# Recognizing an Imm26 immunity protein with a helical minibinder

A surface that mixes aromatic rings with charged groups poses two problems at once. A binder must cover the nonpolar faces, and it must replace the water it strips from the polar groups between them. Such a site, built from loops, strands and helices, occurs on an Imm26 family immunity protein from Flavobacterium, of which the sequence here may be one domain.

Target sequence: MHKIQLGSIIEIELADSQFAYGCKFDSIIVGIYKIISSNKLQISDIILNQISVYIAIDNSYLKKRPFKIIGKINLLNDEIYPPDLAWYAEWLPEDSLKRSTIRNKKGKTEYTNKEYYISLVKKGLVMNVFNRPEYLSLWLIDNLNNWPNYEIPLE

Starting binder, 92 residues: DEDKFLISDDTWLLIMMQVDYAMRDYDEDDAESIRDIGEEVKEIFREYLGDELAELLEDALDEEVDAEIEAGVPSKSILFSFLYSMLDLRRR

Backbone model:
């Protein structure tokens, strides 16, 4: 299995020679820093930015272009966990208890109540799923600076 | 009770993420689309599961796909819910 250490800082080459950066928070989740840069950045500058977007992605993609692991930070205390993240499973019926699925900050997937789930979605605390790097690159260019947007269905 | 027939939370989620993504390539809920999705899901099982478990779940998947088509109700939502529940029962 492809294992990437927690706290790994990932450089993401975007279109037009721009760069985004992420941090590996759990076995599936990468938090993306709210910055797109024309120049490659040092980790000390990257981590000054807040995490804006959370993505879910298989580690196998993170070892290939356009991803590059450039270093690691220390996530020793619990203040460096991702928040609880809502998973929008489009194909589940709207009245299904399973529709209110989250990945909690301990890295476990569980059901929650509809009100809490909606509160996460409204805050943009969603697990944005990607299985193809090219889709992620385009999506970040369009969405990173203005996330969250309320175009996500809530009902 | 066998550990080789159980899956981790991560494995379960990765499979369901890949199934979700595979279904997005199909606009229709018709027999052809559901059969094609079923074949893609078998590839996903083979990627993430051991051969013995993958083979067992592939048989269950074929039965579900055939049943949906024979009943005249092929549906991505019904198939997704089936997969979600079937795999969740094995989640540790």
């Amino acid at each position: 299995m492809h294992k990437i250490q927690l706290g790994s800082i990932i450089e993401i080459e975007l279109a037009d020679s721009q760069f985004a950066y992420g941090c590996k928070f759990d076995s599936i989740i990468v938090g993306i820093y709210k910055i797109i840069s024309s120049n490659k950045l040092q980790i000390s500058d990257i981590i000054l930015n807040q995490i804006s977007v959370y993505i879910a992605i298989d580690n196998s993609y993170l070892k290939k272009r356009p991803f590059k692991i450039i270093g690691k930070i220390n996530l020793l205390n619990d203040e460096i966990y991702p928040p609880d993240l809502a998973w929008y499973a489009e194909w589940l019926p709207e009245d299904s208890l399973k529709r209110s699925t989250i990945r909690n900050k301990k890295g476990k997937t569980e059901y929650t109540n509809k009100e809490y789930y909606i509160s996460l979605v409204k805050k943009g605390l969603v697990m944005n799923v990607f299985n193809r790097p090219e889709y992620l690159s385009l999506w970040l260019i369009d969405n990173l600076n203005n996330w969250p947007n309320y175009e996500i269905p809530l009902e | 009770d066998e550990d080789k027939f159980l899956i981790s939370d991560d494995t379960w989620l990765l499979i369901m993420m890949q199934v979700d993504y595979a279904m997005r390539d199909y606009d229709e809920d018709d027999a052809e689309s559901i059969r094609d999705i079923g074949e893609e899901v078998k590839e996903i099982f083979r990627e993430y599961l051991g051969d013995e478990l993958a083979e067992l779940l592939e048989d269950a998947l074929d039965e579900e796909v055939d049943a949906e088509i024979e009943a005249g109700v092929p549906s991505k939502s019904i198939l997704f819910s089936f997969l979600y529940s079937m795999l969740d029962l094995r989640r540790r």

All structures and effects below came from computational prediction, not measurement.

In the starting model, the binder's first and fourth helices made most of the contacts, meeting the target's Ile28, Trp87, Trp91 and Arg103, among others. Each variant was made from, and compared with, the best design so far.

## Leu14Val, Tyr48Glu, Lys76Phe and Arg91Phe

In prediction, these changes were a large setback. The variant could not be placed reliably on the target. Binder Tyr48 had hydrogen-bonded to target Asp58, which glutamate might repel, and binder Arg91 had bonded to the backbone of target Thr109, as a phenyl ring cannot.

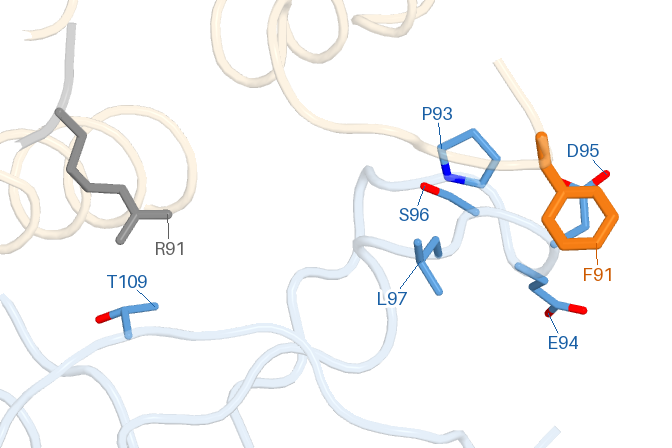
Arg91Phe overlaid on the earlier pose near target Pro93 to Leu97 and Thr109, with the old side chain gray, the new one orange and target residues blue. Here and below, any dashes link polar atoms that lie close in one sampled model; the text goes by what most predictions agree on, which may be fewer bonds.

## Leu13His, Gln18Arg, Ser77Met and Tyr84His

Scoring suggested much poorer binding, and no dependable pose emerged. Binder Leu13 and Tyr84 had both lain against target Trp87, where the more polar histidine may fit badly. Binder Gln18 and Ser77 had supplied hydrogen bonds, so several causes were possible.

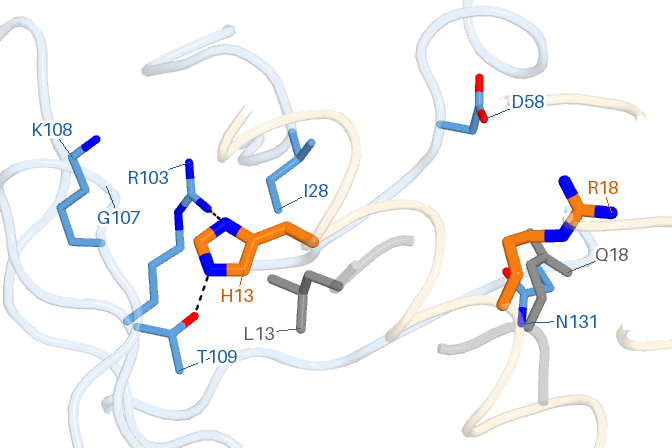
Leu13His and Gln18Arg with target Ile28, Asp58, Arg103 and Asn131.

## Asp9Glu and Asp10Met

This pair yielded a far looser predicted binder, with an uncertain position. Both binder aspartates had formed salt bridges with target Arg103. Methionine removed one charge and glutamate lengthened the reach of the other, probably disrupting that arrangement.

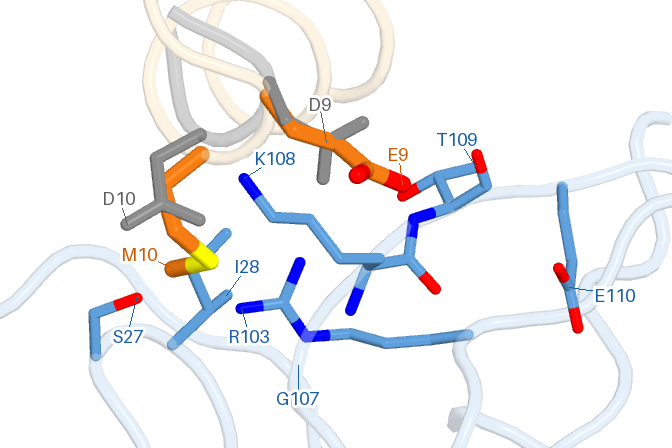
Asp9Glu and Asp10Met overlaid on the earlier pose beside target Ser27, Arg103 and Thr109.

## Asp9Trp and Phe80Leu

In silico, affinity fell sharply, and the complex was poorly defined. Tryptophan could not replace the salt bridge of binder Asp9, while leucine offered less surface than binder Phe80 had spread over target Trp87, Ala89, Trp91 and Leu92.

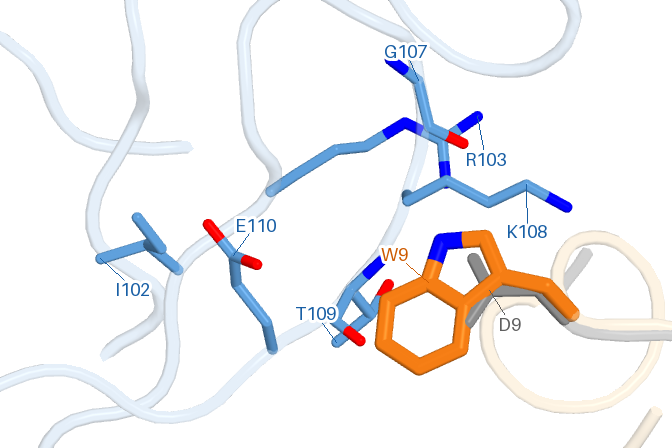
Asp9Trp overlaid on the earlier pose near target Arg103, Lys108 and Thr109.

## Asp9Ala and Lys76Leu

The computed result was a major setback, again without a trustworthy pose. Alanine removed the carboxylate that had linked target Arg103 and Thr109, and leucine replaced a binder lysine resting on target Trp91. Three different replacements of binder Asp9 had now accompanied large losses, which implicated it, although none came alone.

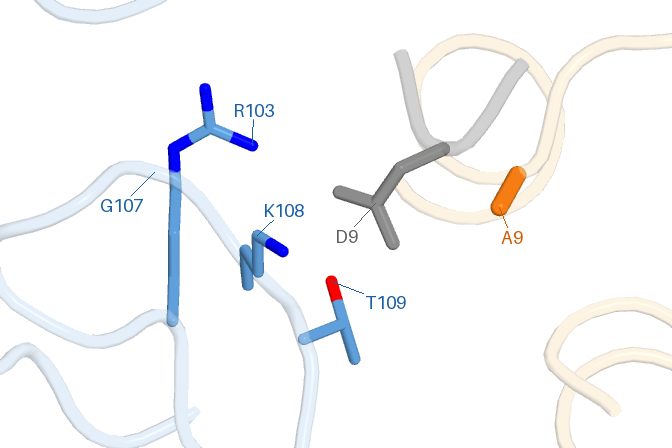
Asp9Ala beside target Arg103 and Thr109.

## Leu14Asn and Tyr48Trp

Scoring pointed to much weaker binding and left the pose unresolved. Asparagine put a polar amide where binder Leu14 had touched target Ile28. Tryptophan lacked the hydroxyl that binder Tyr48 had offered target Asp58. Either might have mattered.

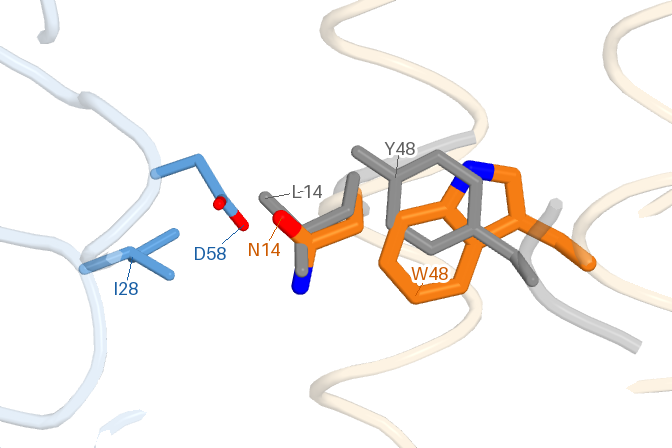
Leu14Asn and Tyr48Trp with target Ile28 and Asp58.

## Leu14Glu and Tyr84Asp

These changes gave a far looser binder in the model, with no credible placement. One carboxylate replaced a leucine beside target Ile28 and Asp58, and the other replaced a ring beside target Trp87, Leu92 and Tyr111. Dehydrating charges against such neighbors was probably costly.

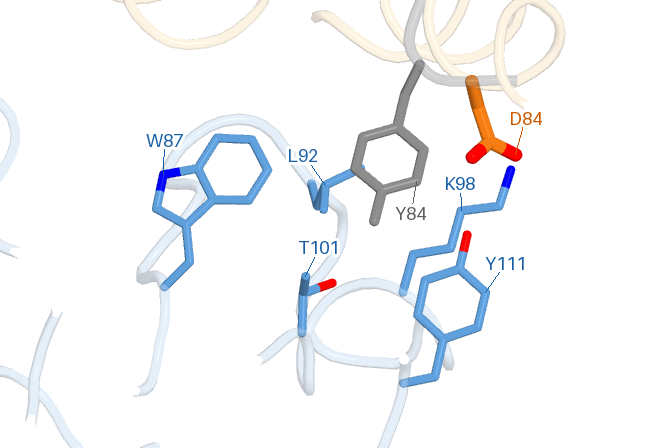
Tyr84Asp overlaid on the earlier pose among target Trp87, Leu92, Lys98, Thr101 and Tyr111.

## Tyr21Gln and Arg92Val

In silico, this pair raised affinity. Binder Tyr21 had lain across target Val129, Phe130, Asn131 and Tyr135. The smaller glutamine still touched Val129 and hydrogen-bonded to its backbone, while binder Leu14 gained contact with target Ala56 and Ile57, perhaps because the helix settled differently. Binder residue 92 lost only a glancing contact, making position 21 the likelier cause. Both changes were carried forward.

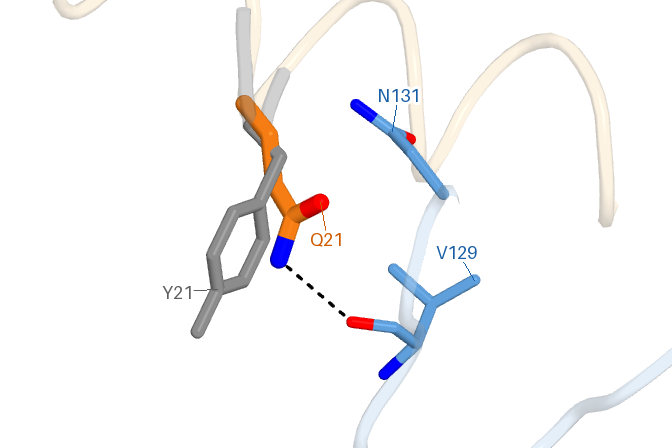
Tyr21Gln beside target Val129 and Asn131, with the old binder overlaid on the new pose.

## Asp10Ile and Glu47Pro

The prediction was a severe setback, with no reliable complex. Isoleucine could keep neither the hydrogen bond of binder Asp10 to target Ser27 nor its salt bridge to Arg103. Proline removed a hydrogen bond to target Tyr61 and may also have distorted the binder's second helix.

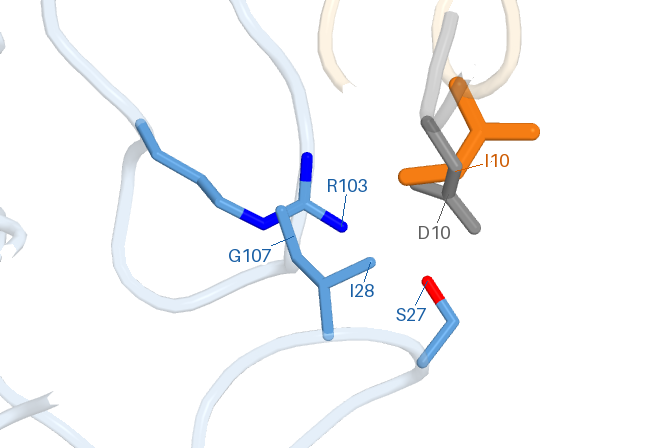
Asp10Ile near target Ser27, Ile28 and Arg103.

## Met16Leu, Ser33Ala, Phe80Tyr and Tyr84Trp

Scoring suggested better binding. In the preceding model, binder Tyr84 had made only a hydrogen bond to target Tyr111. Tryptophan kept that bond and spread across target Trp87, Ala89, Leu92, Thr101 and Tyr111, plausibly because an indole combines a donor with a broad face. Binder Tyr80 touched target Trp91 and Leu92, Leu16 stayed against target Trp87, and Ala33 made no lasting contact. All four changes were retained, their separate shares unknown.

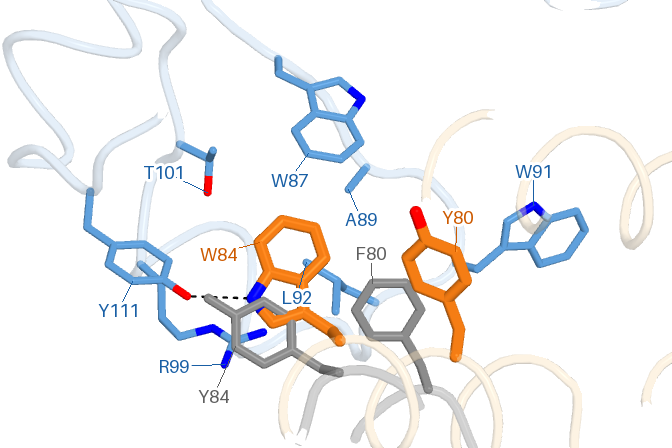
Tyr84Trp and Phe80Tyr among target Trp87, Trp91, Leu92, Thr101 and Tyr111.

## Gln18His and Asp88Glu

These changes yielded a tighter predicted binder. Binder Gln18 had merely touched target Asn131, whereas histidine, able to donate and accept, hydrogen-bonded to both Asp58 and Asn131 and lay against Tyr61. The longer binder Glu88 kept the hydrogen bond to target Tyr111 and added side-chain contact. Elsewhere, binder Arg24 bonded to the backbone of target Val129, and binder Glu40 paired with target Arg132. Both changes were carried forward.

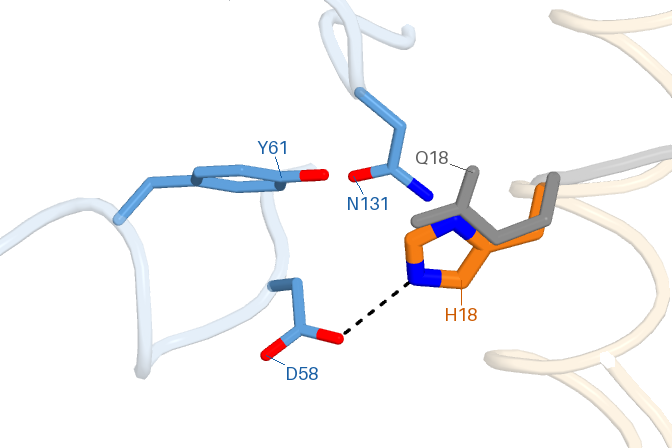
Gln18His with target Asp58, Tyr61 and Asn131.

## His18Leu, Ala22Val, Tyr48Phe and Trp84Tyr

In silico, affinity dropped steeply. Binder Leu18 and Phe48 still touched the target but could not hydrogen-bond, so target Asp58 lost two partners. Binder Tyr84 kept its bond to target Tyr111 but gave up the indole's contacts with Trp87, Arg99 and Thr101. Polar and nonpolar losses probably both contributed.

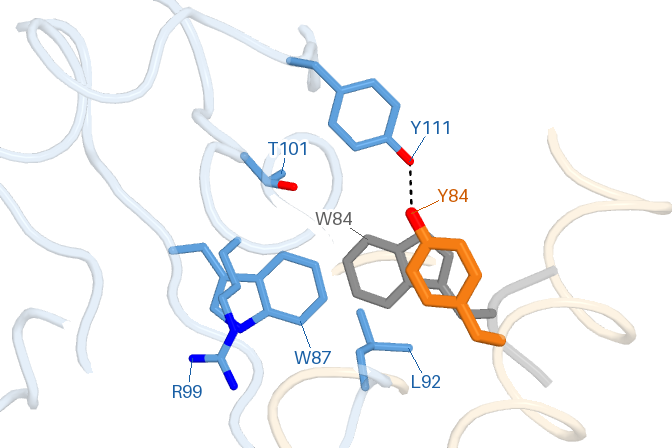
Trp84Tyr among target Trp87, Leu92, Arg99, Thr101 and Tyr111.

## Asp25Glu and Ser81Gln

The modelled outcome was a setback. Binder Glu25 preserved the salt bridge to target Arg132 but lost the hydrogen bond to Tyr135. Binder Gln81 lost the serine's bond to target Arg99. Both sites seemed better suited to short side chains.

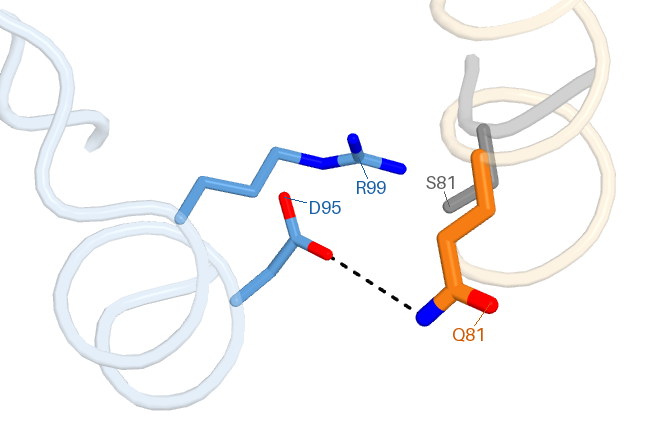
Ser81Gln near target Asp95 and Arg99.

## Ala22Val and Trp84Phe

Scoring indicated much poorer binding. Binder Phe84 still met target Trp87 and Tyr111 but had no donor for the hydrogen bond to the latter. Binder Val22 lost the alanine's faint contact with target Arg132, and binder His18 lost its bond to target Asn131, so the damage was not confined to one site.

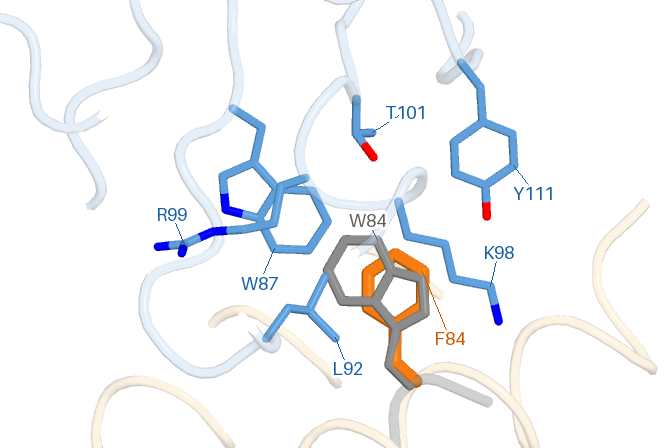
Trp84Phe among target Trp87, Leu92, Lys98 and Tyr111.

## Asp20Gly and Asp25Glu

This pair gave a looser binder in the calculation. Glycine removed the hydrogen bond from binder Asp20 to target Trp91 and may have weakened the helix. As before, Glu25 came with loss of the bond to target Tyr135 and of the salt bridge between binder Glu40 and target Arg132.

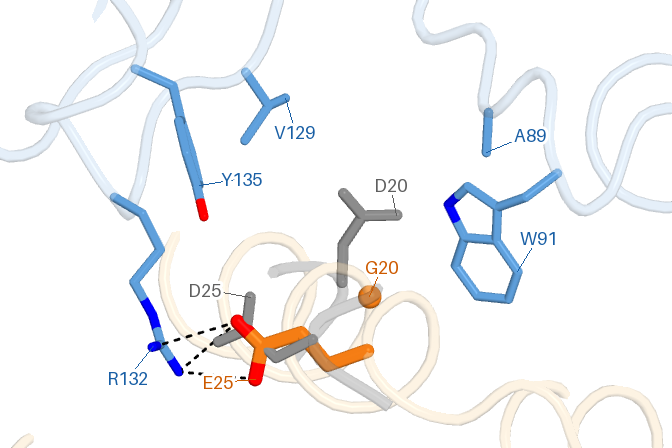
Asp25Glu and Asp20Gly with target Trp91, Arg132 and Tyr135.

## Ala22Val and Leu56Lys

In silico, these changes lowered affinity. Neither new side chain held a steady contact with the target, so direct interactions explained little, although binder Arg24 lost its bond to target Val129. The decline was smaller than when Ala22Val had accompanied Trp84Phe, hinting that the tryptophan mattered.

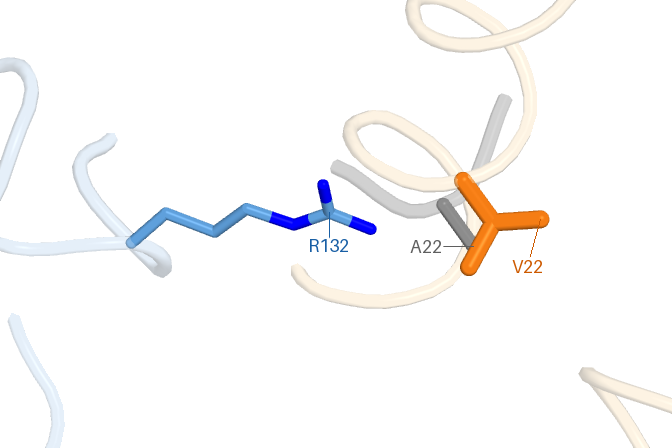
Ala22Val near target Arg132.

## Leu13Phe and Asp20Glu

The prediction was a setback. Binder Phe13 kept the leucine's contacts with target Ile28, Trp87 and Met127 but lost Arg103. Binder Glu20 moved its hydrogen bond from target Trp91 to Trp87. Bonds from binder His18 to target Asn131 and from binder Ser81 to target Arg99 also disappeared, as if the larger side chains had shifted the fit.

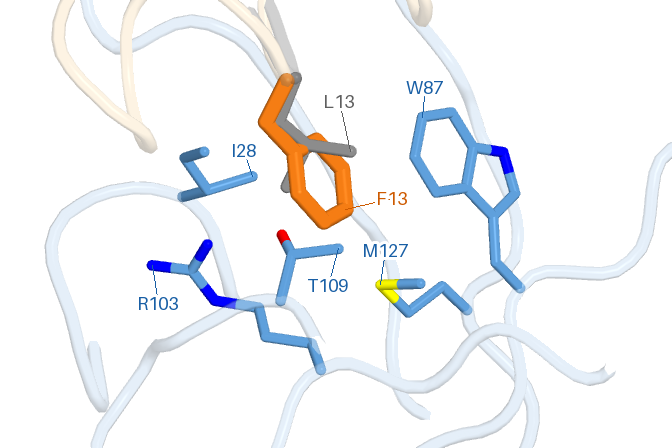
Leu13Phe among target Ile28, Trp87, Arg103 and Met127.

## Leu13Glu and Ala22Glu

Scoring suggested far weaker binding. Binder Glu13 and Glu22 did form salt bridges, with target Arg103 and Arg132 respectively. However, Glu13 lost contact with target Met127 and apparently displaced binder Asp9 from target Arg103 and Thr109. The new pairing probably cost an established network while putting charge among nonpolar groups.

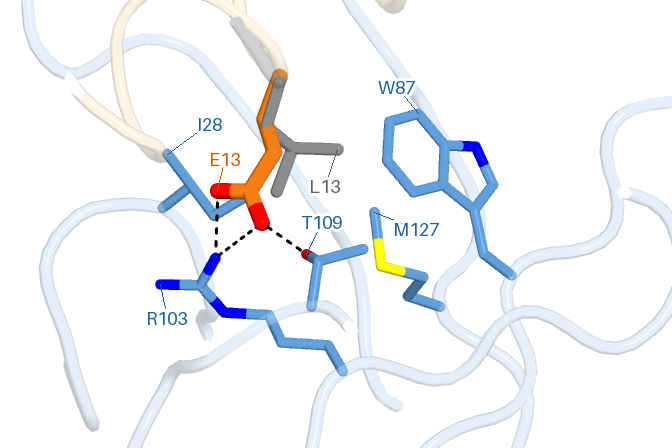
Leu13Glu among target Ile28, Trp87, Arg103, Thr109 and Met127.

## The resulting design

The best design overall came from the Gln18His and Asp88Glu variant, and also carried Met16Leu, Tyr21Gln, Ser33Ala, Phe80Tyr, Tyr84Trp and Arg92Val. It was predicted to bind far better than the starting design, with a confidently modelled interface.

Final sequence: DEDKFLISDDTWLLILMHVDQAMRDYDEDDAEAIRDIGEEVKEIFREYLGDELAELLEDALDEEVDAEIEAGVPSKSILYSFLWSMLELRRV

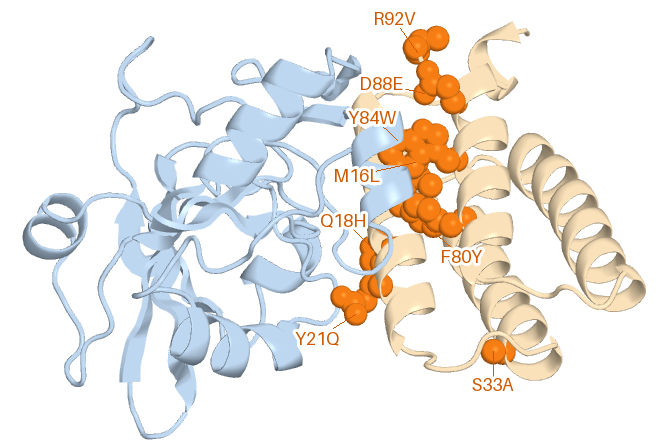
The final complex, with the target pale blue, the binder pale orange and side chains that differ from the start as orange spheres.

## What the target asks of a binder

Because the changes came in groups, each positional preference remained an inference. The predictions favored aspartates at binder positions 9 and 10, sharing target Arg103 and reaching Thr109 and Ser27. Beside them they favored aliphatic side chains, with binder Leu13, Leu14 and Met17 covering target Ile28 and its neighbors.

On the fourth helix, the preferred set was binder Tyr80 against target Trp91 and Leu92, Trp84 against target Trp87 and Tyr111, and Glu88 bonding to that tyrosine. Around target Asp58 and Asn131, the models favored polar groups: binder His18, Tyr48 and Gln21. Short polar side chains suited binder positions 20, 25 and 81, facing target Trp91, Arg132 and Arg99.

The predictions argued against replacing either aspartate at 9 or 10, adding charge at 13 or 14, shrinking the ring at 84, branching at 22, or lengthening the short hydrogen-bonding side chains at 20, 25 and 81. A new salt bridge was no assurance of a predicted gain when it displaced an existing one.